Researcher: The target is bacterial nitrogen regulatory protein P-II.

Target sequence: MKLIIFVTEDAHADAGVDALVAAGFRVTRLATTGGFLRRGNTTLLVGVEDNQVDRAHEIIQRAAPGTLAITMDLERYERL

Starting antibody Fv: VH: EVTLKESGPALVKPTQTLTLTCTFSGFSLDTFLIAVGWIRQPPGKALEWLANIDLDDTKLYNPSLKNRLTISKDTSKNQVVLTMTNMDPVDTATYYCARVLGGSLDVWGQGTMVTVSS VL: DIQMTQSPSSLSASVGDRVTITCLASEDVYGALAWYQQKPGKAPKLLIYAGSNLQSGVPSRFSGSGSGTDYTLTISSLQPEDFATYYCQQLLVIPRTFGGGTKVEIK

Backbone model:
Amino acid sequence: MKLIIFVTEDAHADAGVDALVAAGFRVTRLATTGGFLRRGNTTLLVGVEDNQVDRAHEIIQRAAPGTLAITMDLERYERL
Amino acid sequence: EVTLKESGPALVKPTQTLTLTCTFSGFSLDTFLIAVGWIRQPPGKALEWLANIDLDDTKLYNPSLKNRLTISKDTSKNQVVLTMTNMDPVDTATYYCARVLGGSLDVWGQGTMVTVSS
Amino acid sequence: DIQMTQSPSSLSASVGDRVTITCLASEDVYGALAWYQQKPGKAPKLLIYAGSNLQSGVPSRFSGSGSGTDYTLTISSLQPEDFATYYCQQLLVIPRTFGGGTKVEIK
């Protein structure tokens, strides 16, 4: 299980979220503030299976071009 | 329980502006992944996506119609409004509003027929 | 824009038949695809989302499959209430284009 952090321009964020969800991914959207990340950007959190990382990247490259992606291993994924 | 209903004029003259209101219930436009969209269907023809609006007031428009369309919302009234300028007879269609859940149109209104003629 | 080509444009079938409808995208849509059913005079109804996921309340005789550019809606045993027009829609990019529709008629 991987966590992908996408940082997308606000103008592309809805298109990116829609495409990811429409392809079966679970997406959490963080409100972007000037104190956390660059202004005018939206942060998306996507938990994915290891074999789906490339598919999620390709979706975002097409739906929300210019997005920064950071992929991390998940040690634990739980619903509390 | 989730419902949407379109309202607006059934007859519009060429060059006039169409204003359609979508009134919905059973959900709020204050939830992540939920939006309201507009779709039209000319008689006997395929569906055409027009626009979406979400909780953050983010608006997506069909690029071929972007200069003619305006979408807005009034969350206190559970309403979404679509305005389309410079109407032409080719815009004659049934207009639907629908709930967008993760991009898909999971609940549709009944539609309203809009005729554009002299 | 991504073009969505449905085939066939119409078909005739009998109750109990297996029906297959295809949707071809002009480029990969990565499974970002939905299927809708529309009966005459009615609004469309969502059947399948994310290429293969059955919408709640939709009978299990409906299934979606495919990947890349090629997607299929299958009705395993056609019922009288399934005579309708079926549409696919790609959800990868704007505009969210629909296919031209496939009309399923009684034989």

Every structure and binding effect discussed here is computed, not measured.

Numbering sequentially along each chain, the first candidate is heavy-chain Thr58His, in CDR-H2. What does it do?

Modeller: Predicted binding is stronger. The threonine hydrogen-bonds to target Asp14 and rests against it, and the histidine does both too, so the contacts do not explain the gain. This candidate becomes the template, the design on which further replacements are made and against which they are judged.

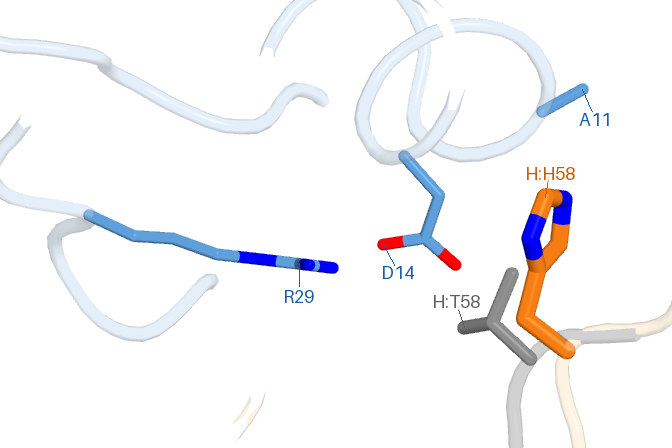
Heavy-chain Thr58His near target Ala11, Asp14 and Arg29, with the old side chain gray, the new one orange and the target's residues blue. In every panel, a dashed line is a polar contact in that particular model; the text counts only contacts that most of the models share.

Researcher: What about light-chain Arg96Gln, in CDR-L3?

Modeller: Predicted affinity decreases sharply. The arginine forms a salt bridge with target Asp18, whereas the glutamine candidate cannot be placed reliably on the target. Glutamine is shorter and neutral, so losing the charge pair is a likely cause. Arginine stays.

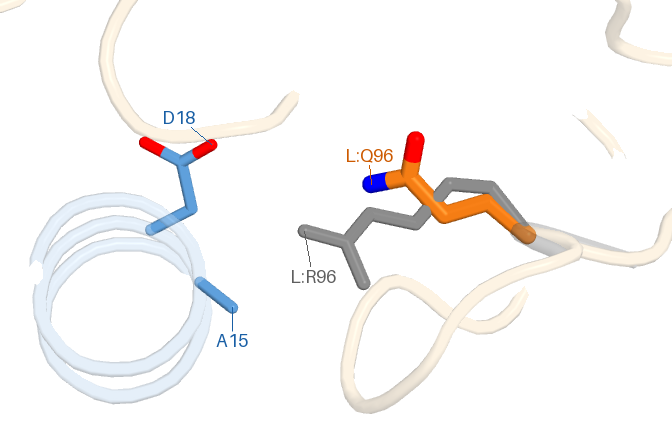
Light-chain Arg96Gln, laid onto the template's pose, with target Ala15 and Asp18.

Researcher: How does light-chain Leu91Tyr fare, in the same loop?

Modeller: It is computed to be highly unfavorable. The leucine lies against target Ala22, a small nonpolar residue on a helix. With tyrosine, no dependable binding arrangement emerges. Its rigid ring and hydroxyl may not fit where the chains approach so closely, and the template keeps leucine.

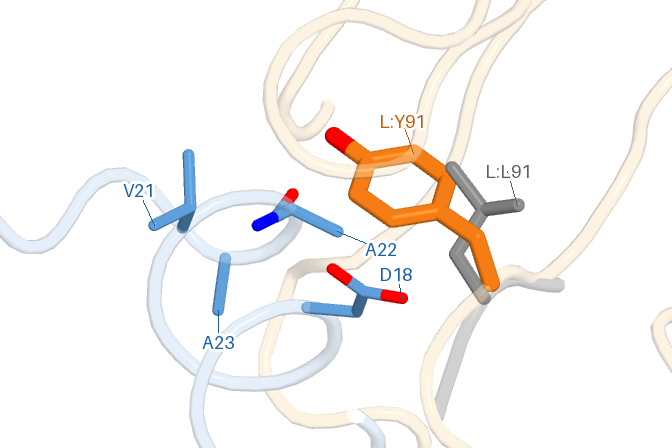
Light-chain Leu91Tyr, superimposed on the template's pose, with target Asp18, Val21, Ala22 and Ala23.

Researcher: And next door, light-chain Leu92Phe?

Modeller: That is predicted to weaken binding, so it is not kept. The leucine nestles against target Ile59 and Arg62. Phenylalanine retains both and adds target Ala19, but light-chain Tyr30 loses its packing against target Arg55 and its hydrogen bond to target Glu58. Light-chain Ala50 also leaves target Ala23. The larger ring seems to gain its contact by unsettling the neighboring loops.

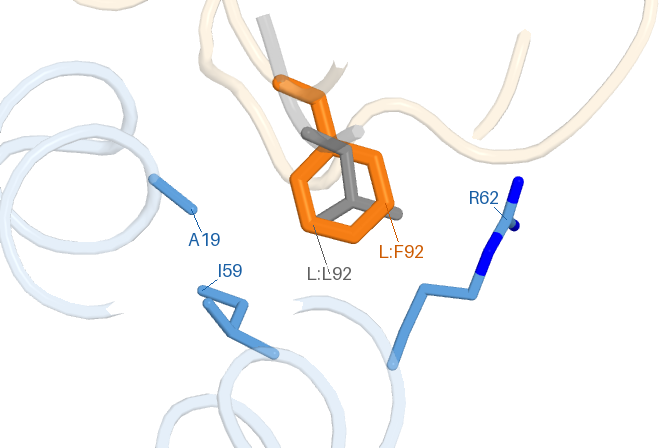
Light-chain Leu92Phe with target Ala19, Ile59 and Arg62.

Researcher: In CDR-L1, what follows from light-chain Ala32Ile?

Modeller: Predicted binding is much weaker. The alanine sits against target Ala22 and Ala23. Isoleucine also reaches target Ile59, and light-chain Glu27 gains packing against target Arg62. However, light-chain Tyr30 and Ala50 lose the same contacts as in the previous candidate. A branched side chain may wedge apart surfaces that a methyl group lets meet. Alanine remains.

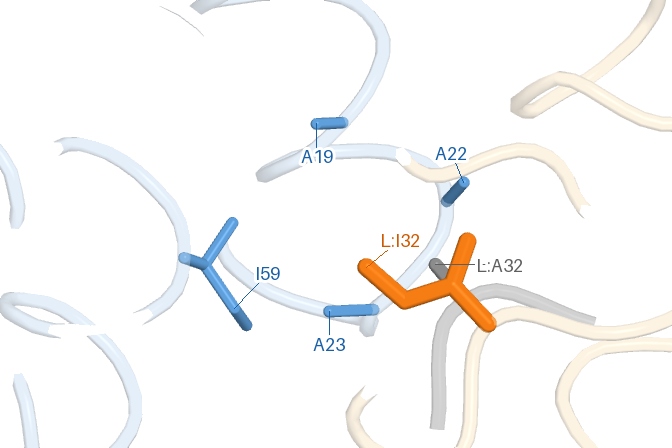
Light-chain Ala32Ile with target Ala19, Ala22, Ala23 and Ile59.

Researcher: What is the effect of light-chain Gly31Asn, one position earlier?

Modeller: Predicted affinity decreases, and glycine stays. Both residues only graze target Ala22, Ala23 and Arg55, so the contacts offer no clear reason for the loss.

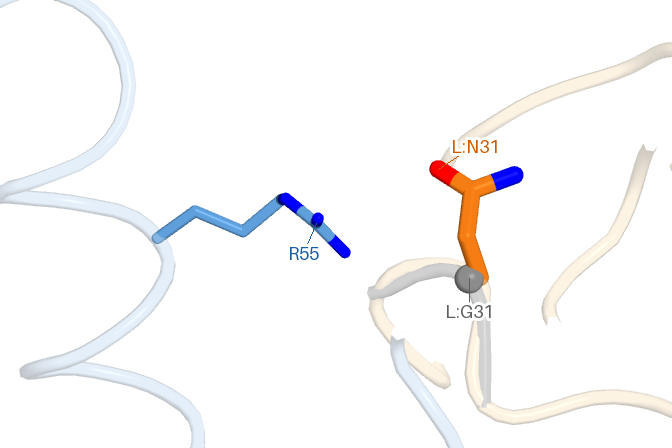
Light-chain Gly31Asn with target Arg55.

Researcher: How about heavy-chain Gly103Ser, in CDR-H3?

Modeller: This replacement is predicted to weaken binding greatly. The glycine makes only glancing contact with target Asp18 and Ala22, yet serine leaves the complex without a trustworthy pose. The loop may need a backbone shape that glycine allows, or there may be no room for a side chain. The template is unchanged.

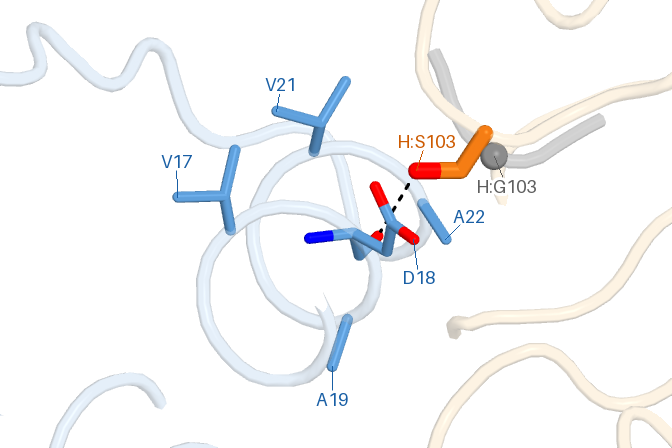
Heavy-chain Gly103Ser with target Val17, Asp18, Ala19, Val21 and Ala22.

Researcher: Back in CDR-L1, what does light-chain Gly31Tyr do?

Modeller: It is computed to be strongly unfavorable and is set aside. Where glycine skims target Ala22, Ala23 and Arg55, the tyrosine candidate has no reliable placement. Crowding by the ring is possible, though there are no dependable contacts to confirm it.

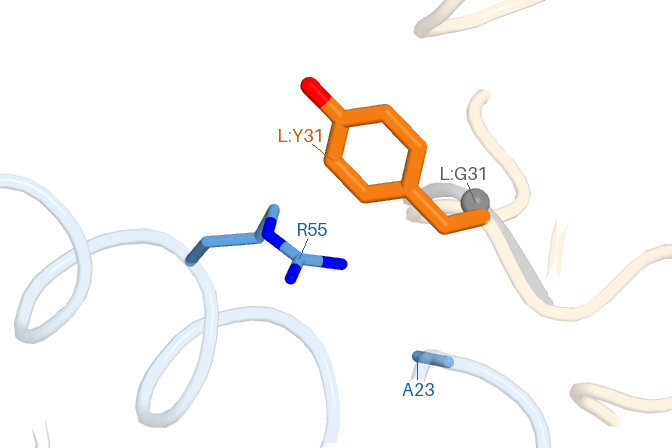
Light-chain Gly31Tyr, laid onto the template's pose, with target Ala23 and Arg55.

Researcher: Heavy-chain Asp56Arg reverses a charge in CDR-H2. What happens?

Modeller: Predicted affinity increases. The aspartate forms a salt bridge with target Arg29 in the starting design, but scarcely reaches it in the current template. The new arginine packs against Arg29, despite bringing two positive charges together. Arginines can stack their flat ends, so packing may offset the repulsion, but that explanation is tentative. Heavy-chain Arg56 joins His58 in the template.

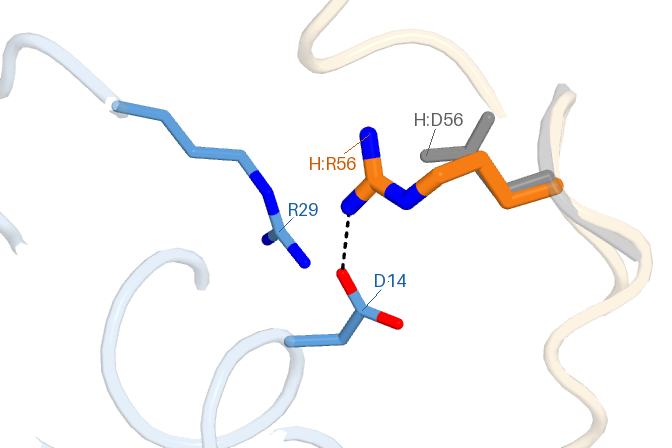
Heavy-chain Asp56Arg with target Asp14 and Arg29.

Researcher: And heavy-chain Asp54Tyr, in that loop too?

Modeller: It is predicted to strengthen binding. The aspartate holds a negative charge close to target Asp14. Tyrosine removes that charge, lies against target Asp14 and Asp18, and hydrogen-bonds to Asp18. Elsewhere, heavy-chain Leu60 meets target Ala15 and the backbone of heavy-chain Gly103 hydrogen-bonds to target Asp18, although heavy-chain Leu33 loses contact with target Val21. Less repulsion and a closer fit along this acidic helix probably both contribute. The tyrosine is carried forward.

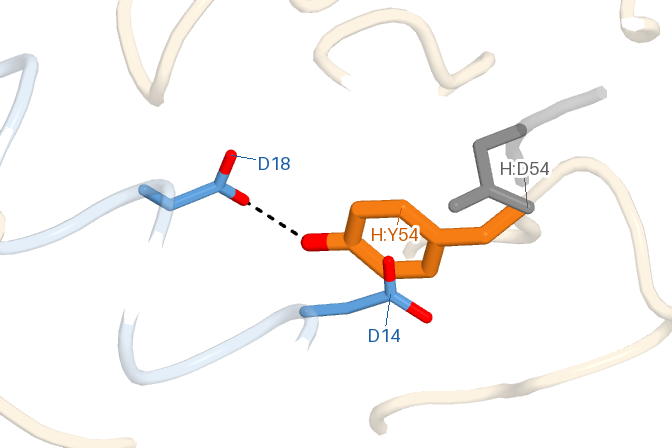
Heavy-chain Asp54Tyr with target Asp14 and Asp18.

Researcher: How does heavy-chain Tyr54Ser compare with that template?

Modeller: Predicted binding is weaker. Serine hydrogen-bonds to target Asp14 but gives up the ring's packing and the bond to target Asp18. The new contacts of heavy-chain Leu60 and Gly103 disappear, while heavy-chain Leu33 regains target Val21. Since serine is also neutral, tyrosine appears to offer more than charge removal, and it stays.

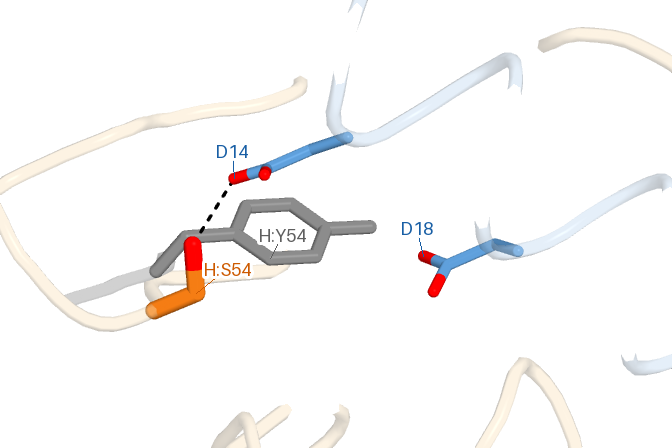
Heavy-chain Tyr54Ser with target Asp14 and Asp18.

Researcher: What comes of heavy-chain Asn52Ser, also in CDR-H2?

Modeller: Predicted affinity is about the same. The asparagine only brushes target Asp18, and serine has no consistent contact with the target, so there is apparently little to lose. The template retains asparagine.

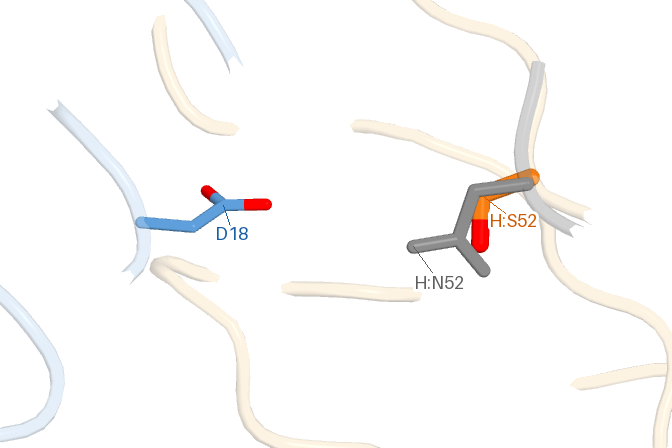
Heavy-chain Asn52Ser with target Asp18.

Researcher: Heavy-chain His58Thr restores the starting residue. What is the result?

Modeller: It is computed to be roughly neutral. Both residues hydrogen-bond to target Asp14, and threonine also packs against it. Histidine's earlier advantage is not evident here, perhaps because the loop now carries two other replacements. Histidine remains in the template.

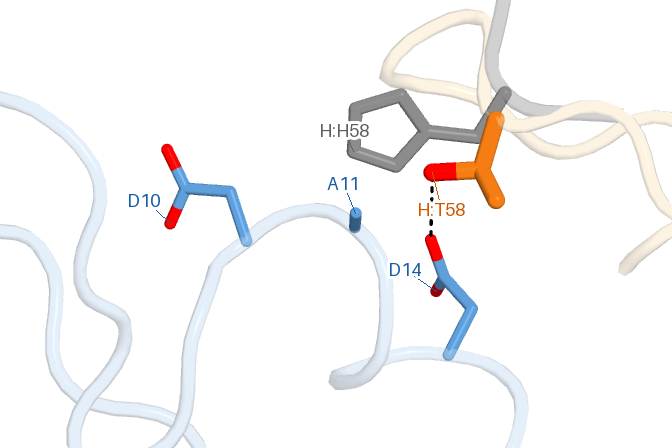
Heavy-chain His58Thr with target Asp10, Ala11 and Asp14.

Researcher: What about heavy-chain Arg56Lys?

Modeller: Predicted binding hardly changes, and arginine is retained. In this template the arginine is simply near the like charge of target Arg29, while lysine makes no lasting target contact. That suggests arginine's earlier packing is not essential.

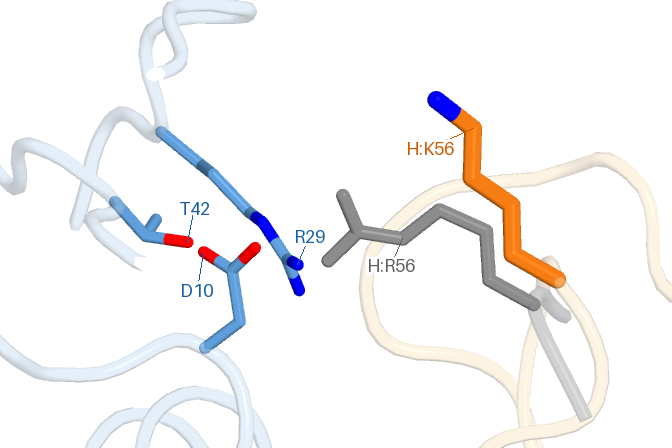
Heavy-chain Arg56Lys with target Asp10, Arg29 and Thr42.

Researcher: And an aromatic residue there, heavy-chain Arg56Trp?

Modeller: This leaves predicted affinity essentially level, so the template stands. Tryptophan removes the positive charge beside target Arg29 but makes only faint contact with it. With arginine, lysine and tryptophan faring alike, the earlier gain may owe more to removing aspartate than to any particular new contact.

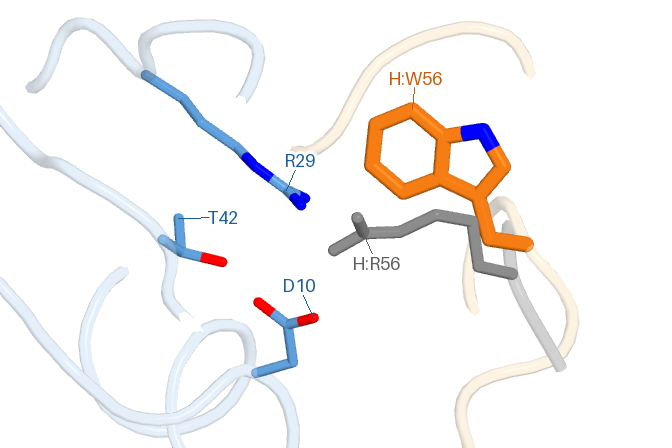
Heavy-chain Arg56Trp with target Asp10, Arg29 and Thr42.

Researcher: What does light-chain Gly31Arg do in CDR-L1?

Modeller: Predicted binding is about as strong as before, and glycine is kept. Unlike glycine, with its marginal contacts, arginine hydrogen-bonds to target Gln52 and packs against target Arg55, whose like charge may cancel the benefit. Size alone therefore cannot explain the losses with asparagine and tyrosine. A long, flexible side chain may find room that those two cannot.

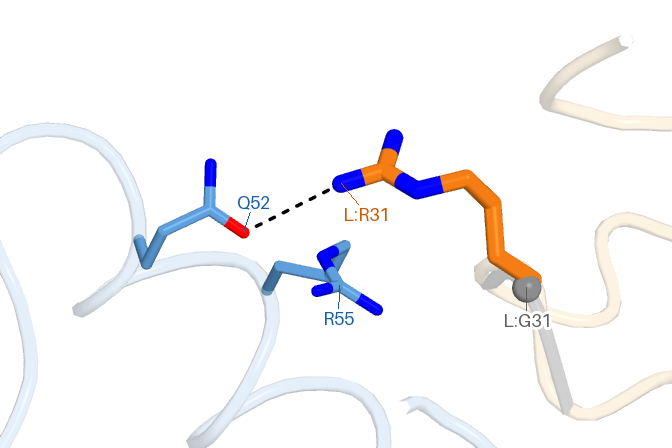
Light-chain Gly31Arg with target Gln52 and Arg55.

Researcher: Which design is best overall?

Modeller: The template carrying heavy-chain Asp54Tyr, Asp56Arg and Thr58His, with the light chain unchanged. Its predicted binding is much stronger than the starting design's, and its interface is modelled with confidence.

Its sequence is: VH: EVTLKESGPALVKPTQTLTLTCTFSGFSLDTFLIAVGWIRQPPGKALEWLANIYLRDHKLYNPSLKNRLTISKDTSKNQVVLTMTNMDPVDTATYYCARVLGGSLDVWGQGTMVTVSS VL: DIQMTQSPSSLSASVGDRVTITCLASEDVYGALAWYQQKPGKAPKLLIYAGSNLQSGVPSRFSGSGSGTDYTLTISSLQPEDFATYYCQQLLVIPRTFGGGTKVEIK

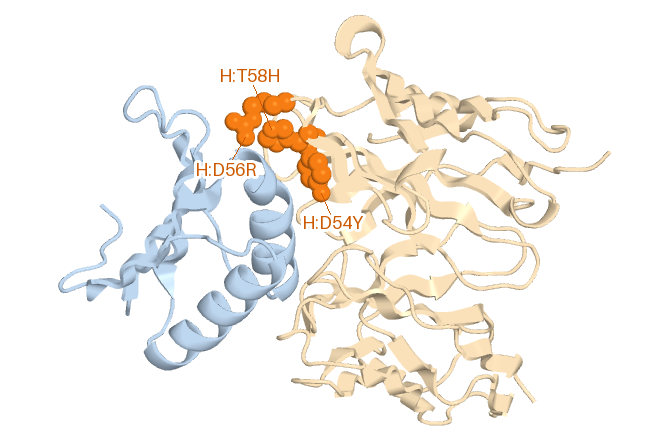
The whole final complex, with the target pale blue, the binder pale orange and the side chains that differ from the start as orange spheres.

Researcher: What does this target want from a binder?

Modeller: Along the acidic helix bearing target Asp14 and Asp18, the predictions favor a neutral ring that can hydrogen-bond, as heavy-chain Tyr54 does, over aspartate or serine. Histidine or threonine can supply the hydrogen bond from heavy-chain position 58. Heavy-chain Phe32 and Leu60 add packing, though no candidate varies them. Light-chain Arg96 is favored over glutamine, plausibly for its charge, although its early salt bridge is not among the final design's main contacts.

Over target Ala22, Ala23 and Ile59, the predictions favor modest aliphatic side chains: light-chain Ala32, Leu91 and Leu92. Beside them, light-chain Tyr30 engages target Arg55, Glu58 and Ile59, while light-chain Glu27 pairs with target Arg62 and light-chain Val93 rests against it.

Heavy-chain positions 52 and 56 appear more tolerant. For predicted affinity, the things to avoid are aspartate at heavy-chain 54 or 56, serine in place of heavy-chain Gly103, asparagine or tyrosine at light-chain 31, and extra bulk at light-chain 32, 91 or 92, even when it adds a local contact.